User: How does this minibinder sit on its target, a DUF943 family protein from Escherichia coli?

Target: MRPVQILYTYSDAGNSVFLVVDHLPWTDSDKINWYLKHQNEIKNQHPLPEGSWHTWYVIDIGNGFTDYKKYIEGPYEDLYCFPTIKSNDNCIVKNYLMVINE

Starting binder: MSLLKKLYKIIFIPPKSKKEAIKILKKLLKKLDKVADKEDDDEAQKVYQKIFAYLQFYMGDEFQALMNKAKDNPKKELKVMKKSIKKVLKKL

Modelled complex:
């Protein structure tokens, strides 16, 4: 089984981190085990400002980044658009694989 | 929010199908009825927080607006959570 690759990371001023990944393990247990094994490495690379609550969004890359103006498969609320990507193709479908609140 | 008194580490994995989502939400609705009068209990707090995660996922800002109208009133917050679970179940 090939390792998970984190393709893109974004922090929205310190309360949330978005991780765009190429895949996660198939079962819920294996997803949780992946996070537990790698959480310290992820947190060291993306330290959050001091606060009592943080949210991590792990998102499947799916069909890749798209332009919100060209998105017709559903409502605009399906998309998250990263302000740090300097291209019109800066949005992905919010296909959350897991969300961690801590 | 007056209903959530403790914040626990929660790992949320969205349901993979409508059938799975329906099963989980029906179970959470039953658990909500069992813990509705035990707001300080650790188990009740975990149930409320898990329901919050599912409703935030399915309803987004609509759920937040409803909870904000009910803030400072645990009875109203519980009613909002229960009605919202039923609303999501109707849509699935």

Reply: The binder's first strand pairs with the target's edge strand, through backbone hydrogen bonds from binder Ile10 and Phe12 to target Asn101 and Val99. Binder Ile11 and Ile13 face a target helix, and Phe57 meets target Tyr96. All structures and binding effects here are computed from models, not measured.

User: In the binder's loops, Lys9 hydrogen-bonds to target Gln39, and Lys9 and Lys16 form salt bridges with target Glu102 and Asp28, respectively. What does K9N/K16L do to binding?

Reply: Predicted strength decreases, and the binder's placement becomes uncertain. Losing both salt bridges may contribute, but the substitutions' effects cannot be separated.

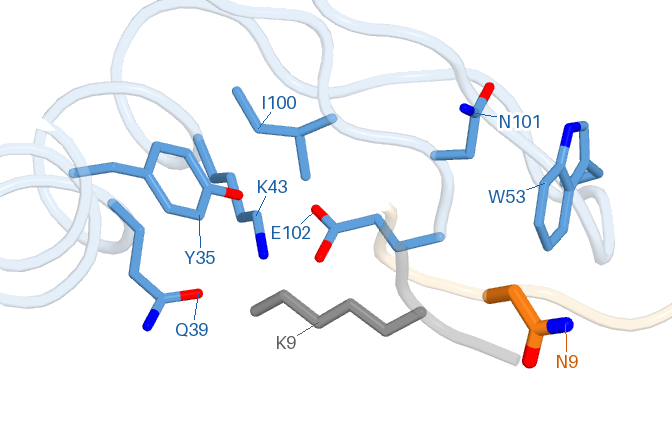
K9N laid onto the earlier pose near target Gln39, Lys43 and Glu102, with the old side chain gray, the new one orange and target residues blue. These views use one predicted model apiece and draw its polar contacts as dashes; only those that persist from model to model count as bonds in the text.

User: K16F/Q49E removes the bridge to target Asp28 and changes a noncontacting residue in binder helix 2. True or false: it binds less tightly than the running best.

Reply: False; predicted binding is roughly equal. Neither new residue holds a contact. The bridge seems dispensable, perhaps because nearby target Lys31 also repels the binder's lysine.

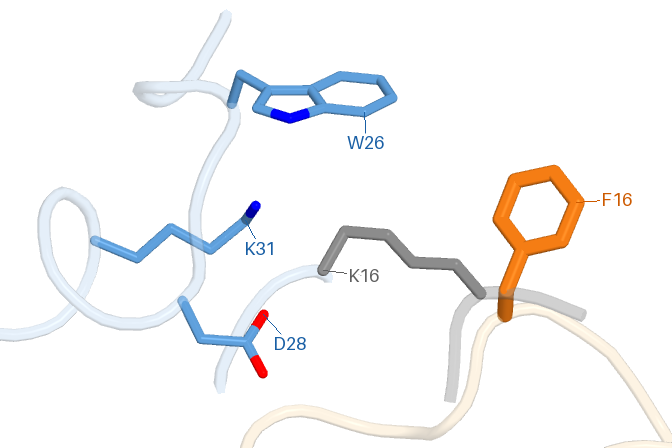
K16F near target Trp26, Asp28 and Lys31.

User: Binder Phe12 lies against target Val99. Would swapping to F12H improve our hit?

Reply: No, it is a predicted setback, with no dependable binding arrangement. Histidine is smaller and more polar, probably a poorer partner for valine.

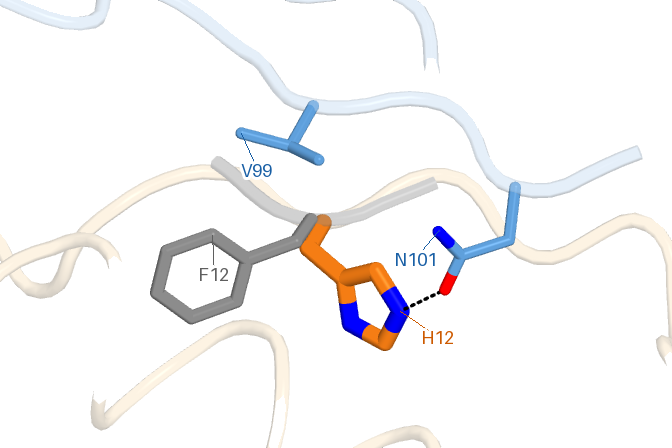
F12H near target Val99 and Asn101.

User: Binder Ile11 nestles against target Ile32 and Ile100. Can I order I11N without worrying about losing binding?

Reply: No, expect a large drop. The model cannot place this variant reliably, likely because an amide suits that hydrophobic patch poorly.

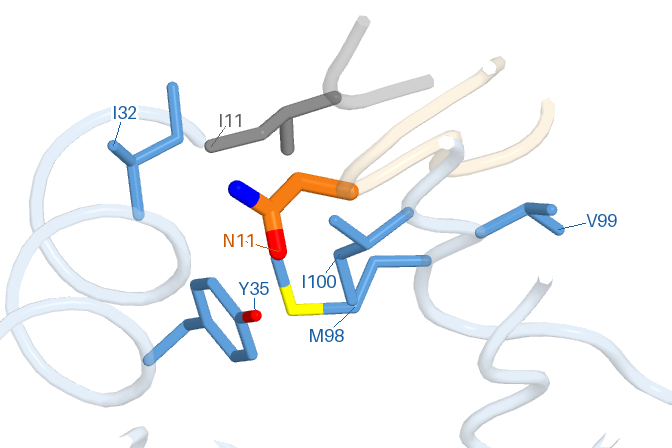
I11N laid onto the earlier pose near target Ile32 and Ile100.

User: Ile24, in binder helix 1, makes no lasting target contact. Would I24N make the binder better?

Reply: Probably, yes, by prediction, and it becomes the running best. Asn24 also stays off the target, but binder Ile13 gains contact with target Met98, and binder Phe52 with target Asn101. Any effect is presumably indirect.

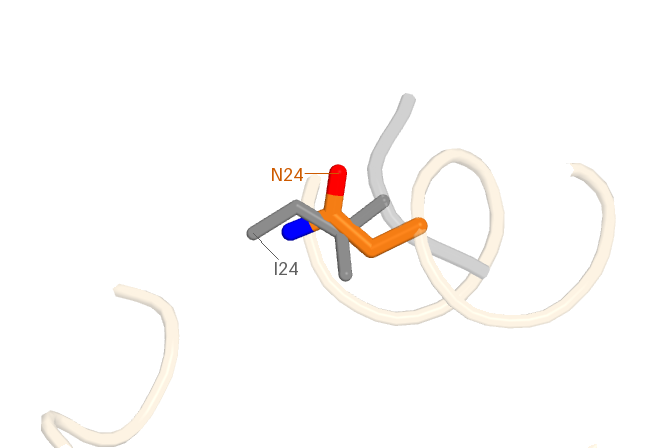
I24N, with no target residue close enough to draw.

User: In binder helix 2, Phe52 now meets target Asn101, while Ala53 touches nothing on the target. What is the impact of F52Y/A53L?

Reply: Predicted binding weakens sharply. Tyr52 loses the contact, Leu53 only grazes target Val99 and Asn101, and binder Phe57 leaves Val99. Added bulk may displace the helix.

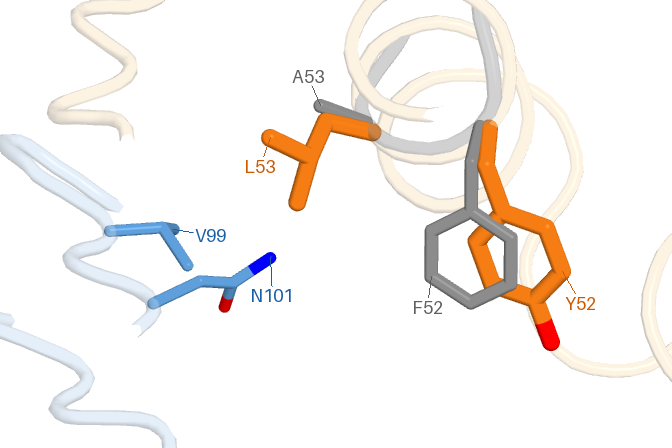
F52Y/A53L near target Val99 and Asn101, with the old binder laid onto the new pose.

User: True or false: I11R, replacing the isoleucine against target Ile32 and Ile100, weakens binding.

Reply: True, predicted binding is much weaker, and the pose is uncertain. Like asparagine, arginine brings polar groups to a patch that apparently needs hydrocarbon.

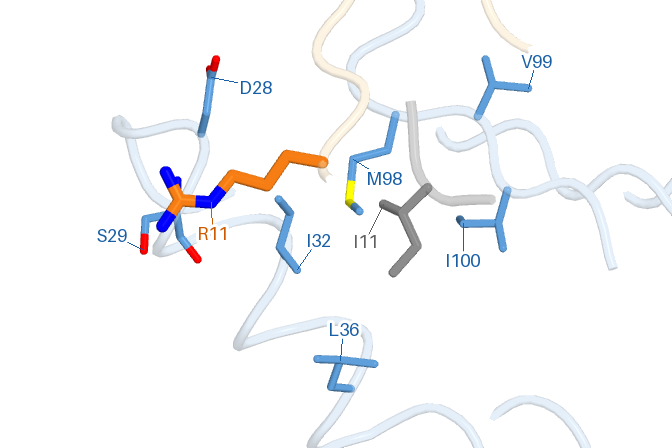
I11R laid onto the earlier pose near target Ile32, Leu36 and Ile100.

User: Binder Tyr8 brushes target Glu102, while Lys9 contacts Gln39 and Glu102, close to Lys43. Would Y8K/K9Q improve our hit?

Reply: Yes, a predicted improvement, and both are carried forward. Binder Gln9 hydrogen-bonds to target Gln39 and Glu102; Lys8 lightly touches Trp53, Asn101 and Glu102. Relieving repulsion from target Lys43 may help, though neither substitution is isolated.

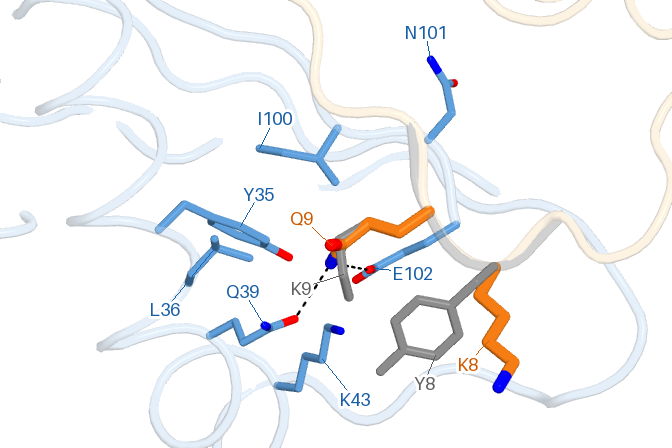
Y8K/K9Q near target Gln39, Lys43 and Glu102.

User: Gln56, in binder helix 2, skims target Thr55, Tyr57 and Asn101. Can I order Q56K without losing binding?

Reply: Yes, predicted binding holds steady. Lysine still skims Thr55 and Asn101, with no evident partner for its charge. Gln56 stays.

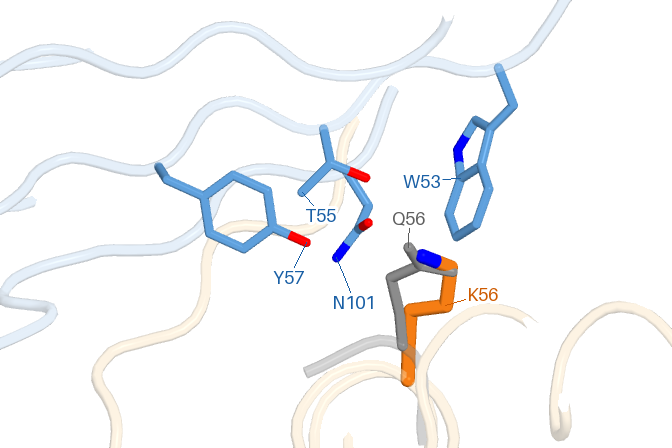
Q56K near target Thr55, Tyr57 and Asn101.

User: Binder Met1 is away from the interface, and loop residue Leu7 just reaches target Trp53. Would M1Q/L7F make the binder better?

Reply: Probably, yes; modelled binding improves, and both join the running best. Gln1 makes no lasting contact, while Phe7 settles against Trp53. Aromatic contact is a plausible cause, though this step cannot isolate it.

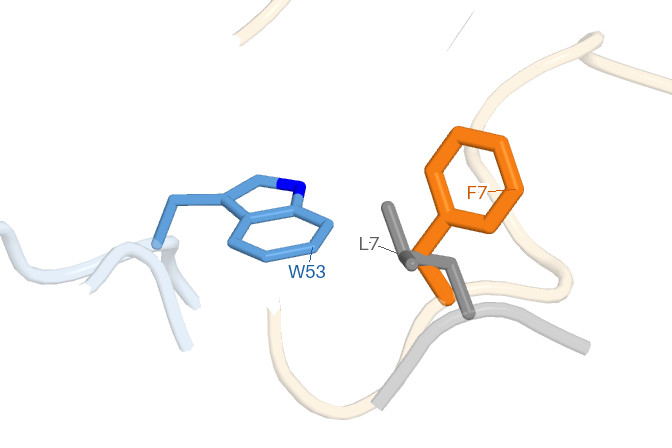
L7F beside target Trp53.

User: Binder Ile10 touches target Trp53 and pairs with Asn101; loop residue Glu39 has no target partner. How does I10V/E39I affect binding?

Reply: Predicted strength is essentially unaffected, so neither is kept. Binder Ile39 stays clear, and Val10 preserves both interactions, probably because valine is similarly branched and suits strands.

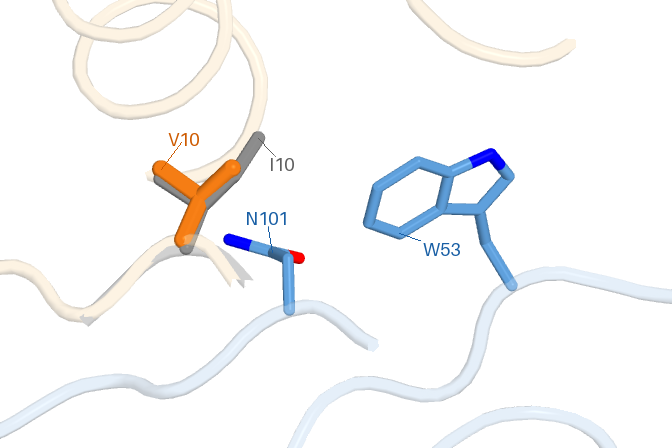
I10V near target Trp53 and Asn101.

User: Binder Phe7 rests on target Trp53, and Gln9 hydrogen-bonds to target Gln39 and Glu102. True or false: F7Y/Q9N binds less tightly.

Reply: True, far less tightly in the prediction. Binder Tyr7 only grazes Trp53, and Ile10 loses it. Binder Asn9 makes a backbone hydrogen bond to target Asn101 but seems too short to reach glutamine's partners.

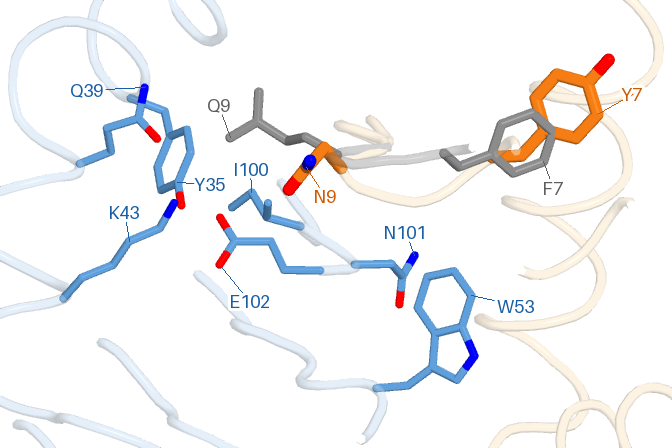
F7Y/Q9N near target Gln39, Trp53 and Glu102.

User: Binder Ile10 contacts target Trp53, and Pro14, just past the strand, contacts target Tyr96 and Met98. Would I10F/P14M be an improvement?

Reply: No, a large predicted setback. Phe10 keeps its backbone bond but loses Trp53, and Met14 only brushes target Tyr96 and Leu97. The ring may fit poorly, or the loop may need proline's rigidity.

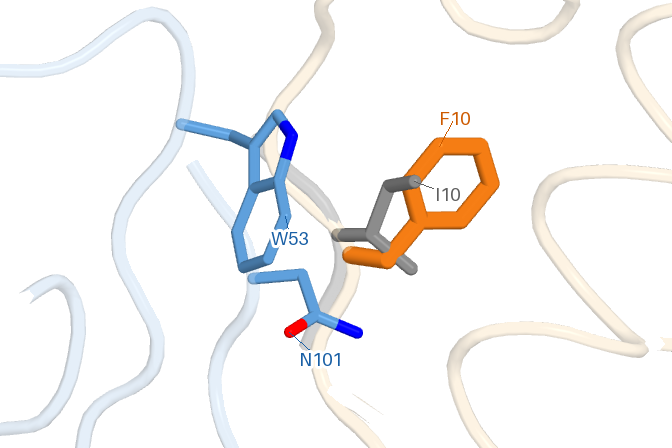
I10F near target Trp53 and Asn101.

User: Can I safely order F12Y, adding a hydroxyl to the ring against target Val99?

Reply: No, expect binding to fall steeply. Tyr12 retains its Val99 interactions, but binder Phe7 loses target Trp53, and Ile11 trades target Leu36 for Met98. As with histidine, polarity may be unwelcome, though the local contacts don't explain so large a loss.

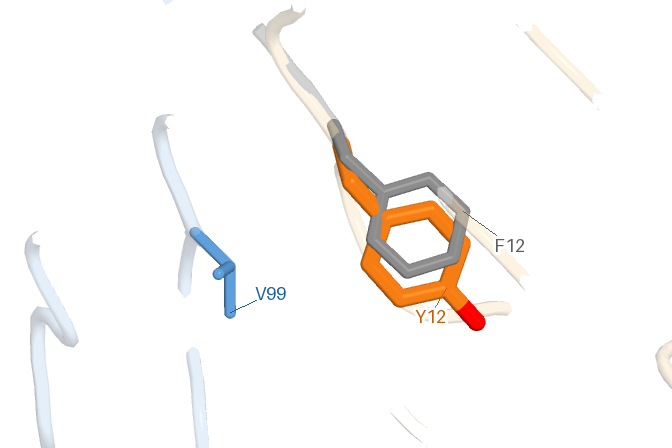
F12Y beside target Val99.

User: Phe57, in binder helix 2, lies against target Tyr96 and Val99. Would F57M make the binder better?

Reply: Probably, yes; it is predicted to bind more tightly and is carried forward. Met57 keeps both partners, binder Gln56 gains a hydrogen bond to target Thr55, and binder Ile13 shifts from target Met98 to Ile32. Flexible methionine may let the helix settle better.

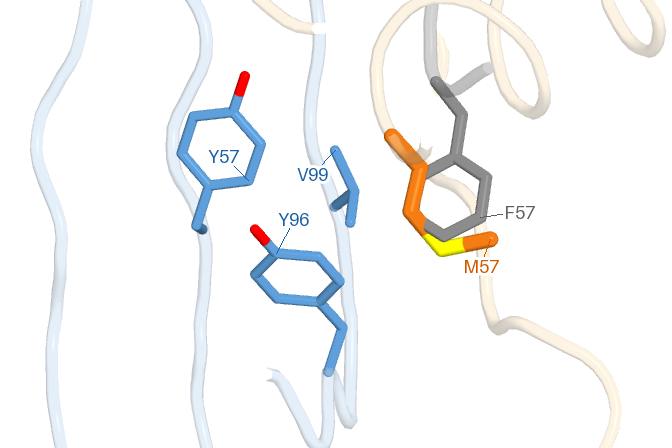
F57M near target Tyr57, Tyr96 and Val99.

User: Binder Leu4 touches target Trp53, while Gln9 hydrogen-bonds to target Gln39 and touches Ile100 and Glu102. What is the impact of L4M/Q9L?

Reply: Predicted binding barely changes, and neither is kept. Met4 retains Trp53, and Leu9 touches only Glu102. Binder Ile11 gains target Tyr35, perhaps offsetting the lost hydrogen bond.

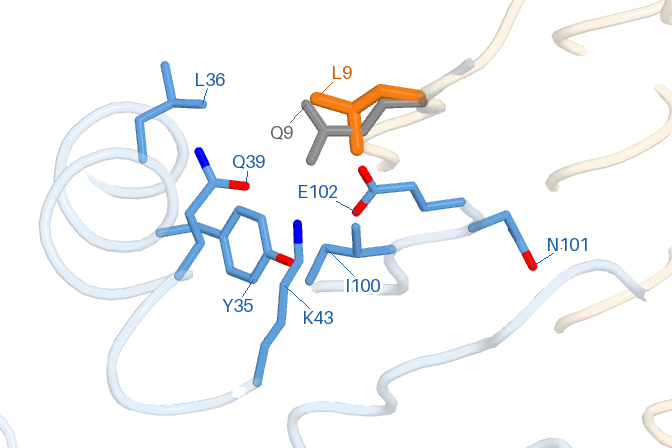
Q9L near target Gln39, Ile100 and Glu102.

User: Q9Y/P14M replaces that same glutamine and the proline against target Tyr96. True or false: it binds less tightly.

Reply: True, predicted binding is far weaker, with no reliable placement. Both variants containing P14M fare badly, which casts suspicion on it, but tyrosine could also crowd position 9.

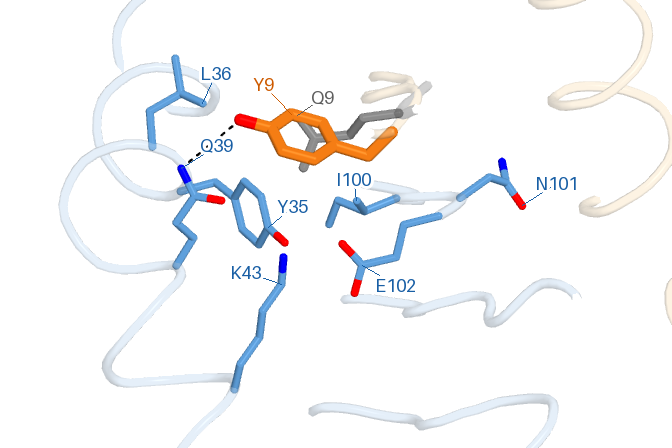
Q9Y laid onto the earlier pose near target Gln39, Lys43 and Glu102.

User: Which design comes out best?

Reply: The one carrying M1Q/L7F/Y8K/K9Q/I24N/F57M. It has a confidently modelled interface and is predicted to bind far better than the start.

Final binder: QSLLKKFKQIIFIPPKSKKEAIKNLKKLLKKLDKVADKEDDDEAQKVYQKIFAYLQMYMGDEFQALMNKAKDNPKKELKVMKKSIKKVLKKL

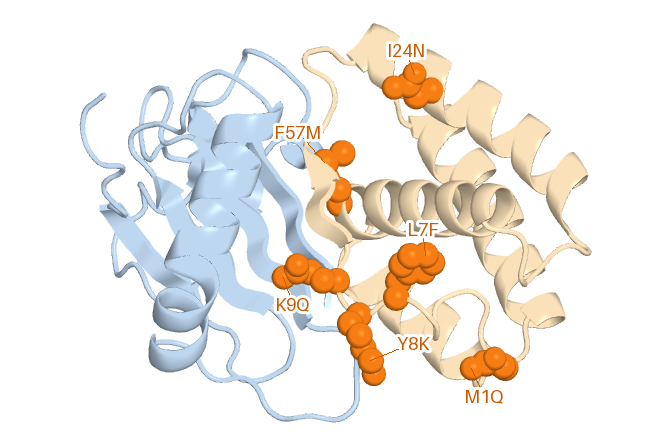
The final complex, target pale blue and binder pale orange, with side chains that differ from the start as orange spheres.

User: What does this target want from a binder?

Reply: The predictions favor a hydrophobic strand paired with target Val99 and Asn101. Along it, binder position 10 takes isoleucine or valine against target Trp53, Ile11 meets target Ile32, Leu36 and Ile100, and Phe12 covers target Val99. Binder Ile13 leans on the target helix, and Pro14 on target Tyr96.

Around the strand, they favor binder Gln9 near target Gln39, though leucine appears tolerable, and Met57 against target Tyr96 and Val99. Binder Leu4, Phe52 and Gln64 also contact target Trp53, and Gln56 hydrogen-bonds to target Thr55 and Tyr57. Binder Phe7 arrives with a gain, but its Trp53 contact is not evident in the final model.

They disfavor polar or charged residues at binder position 11, and histidine or tyrosine at 12. On evidence from paired substitutions only, they also argue against asparagine or tyrosine at 9, tyrosine at 7, phenylalanine at 10, methionine at 14, and extra bulk at 52 and 53.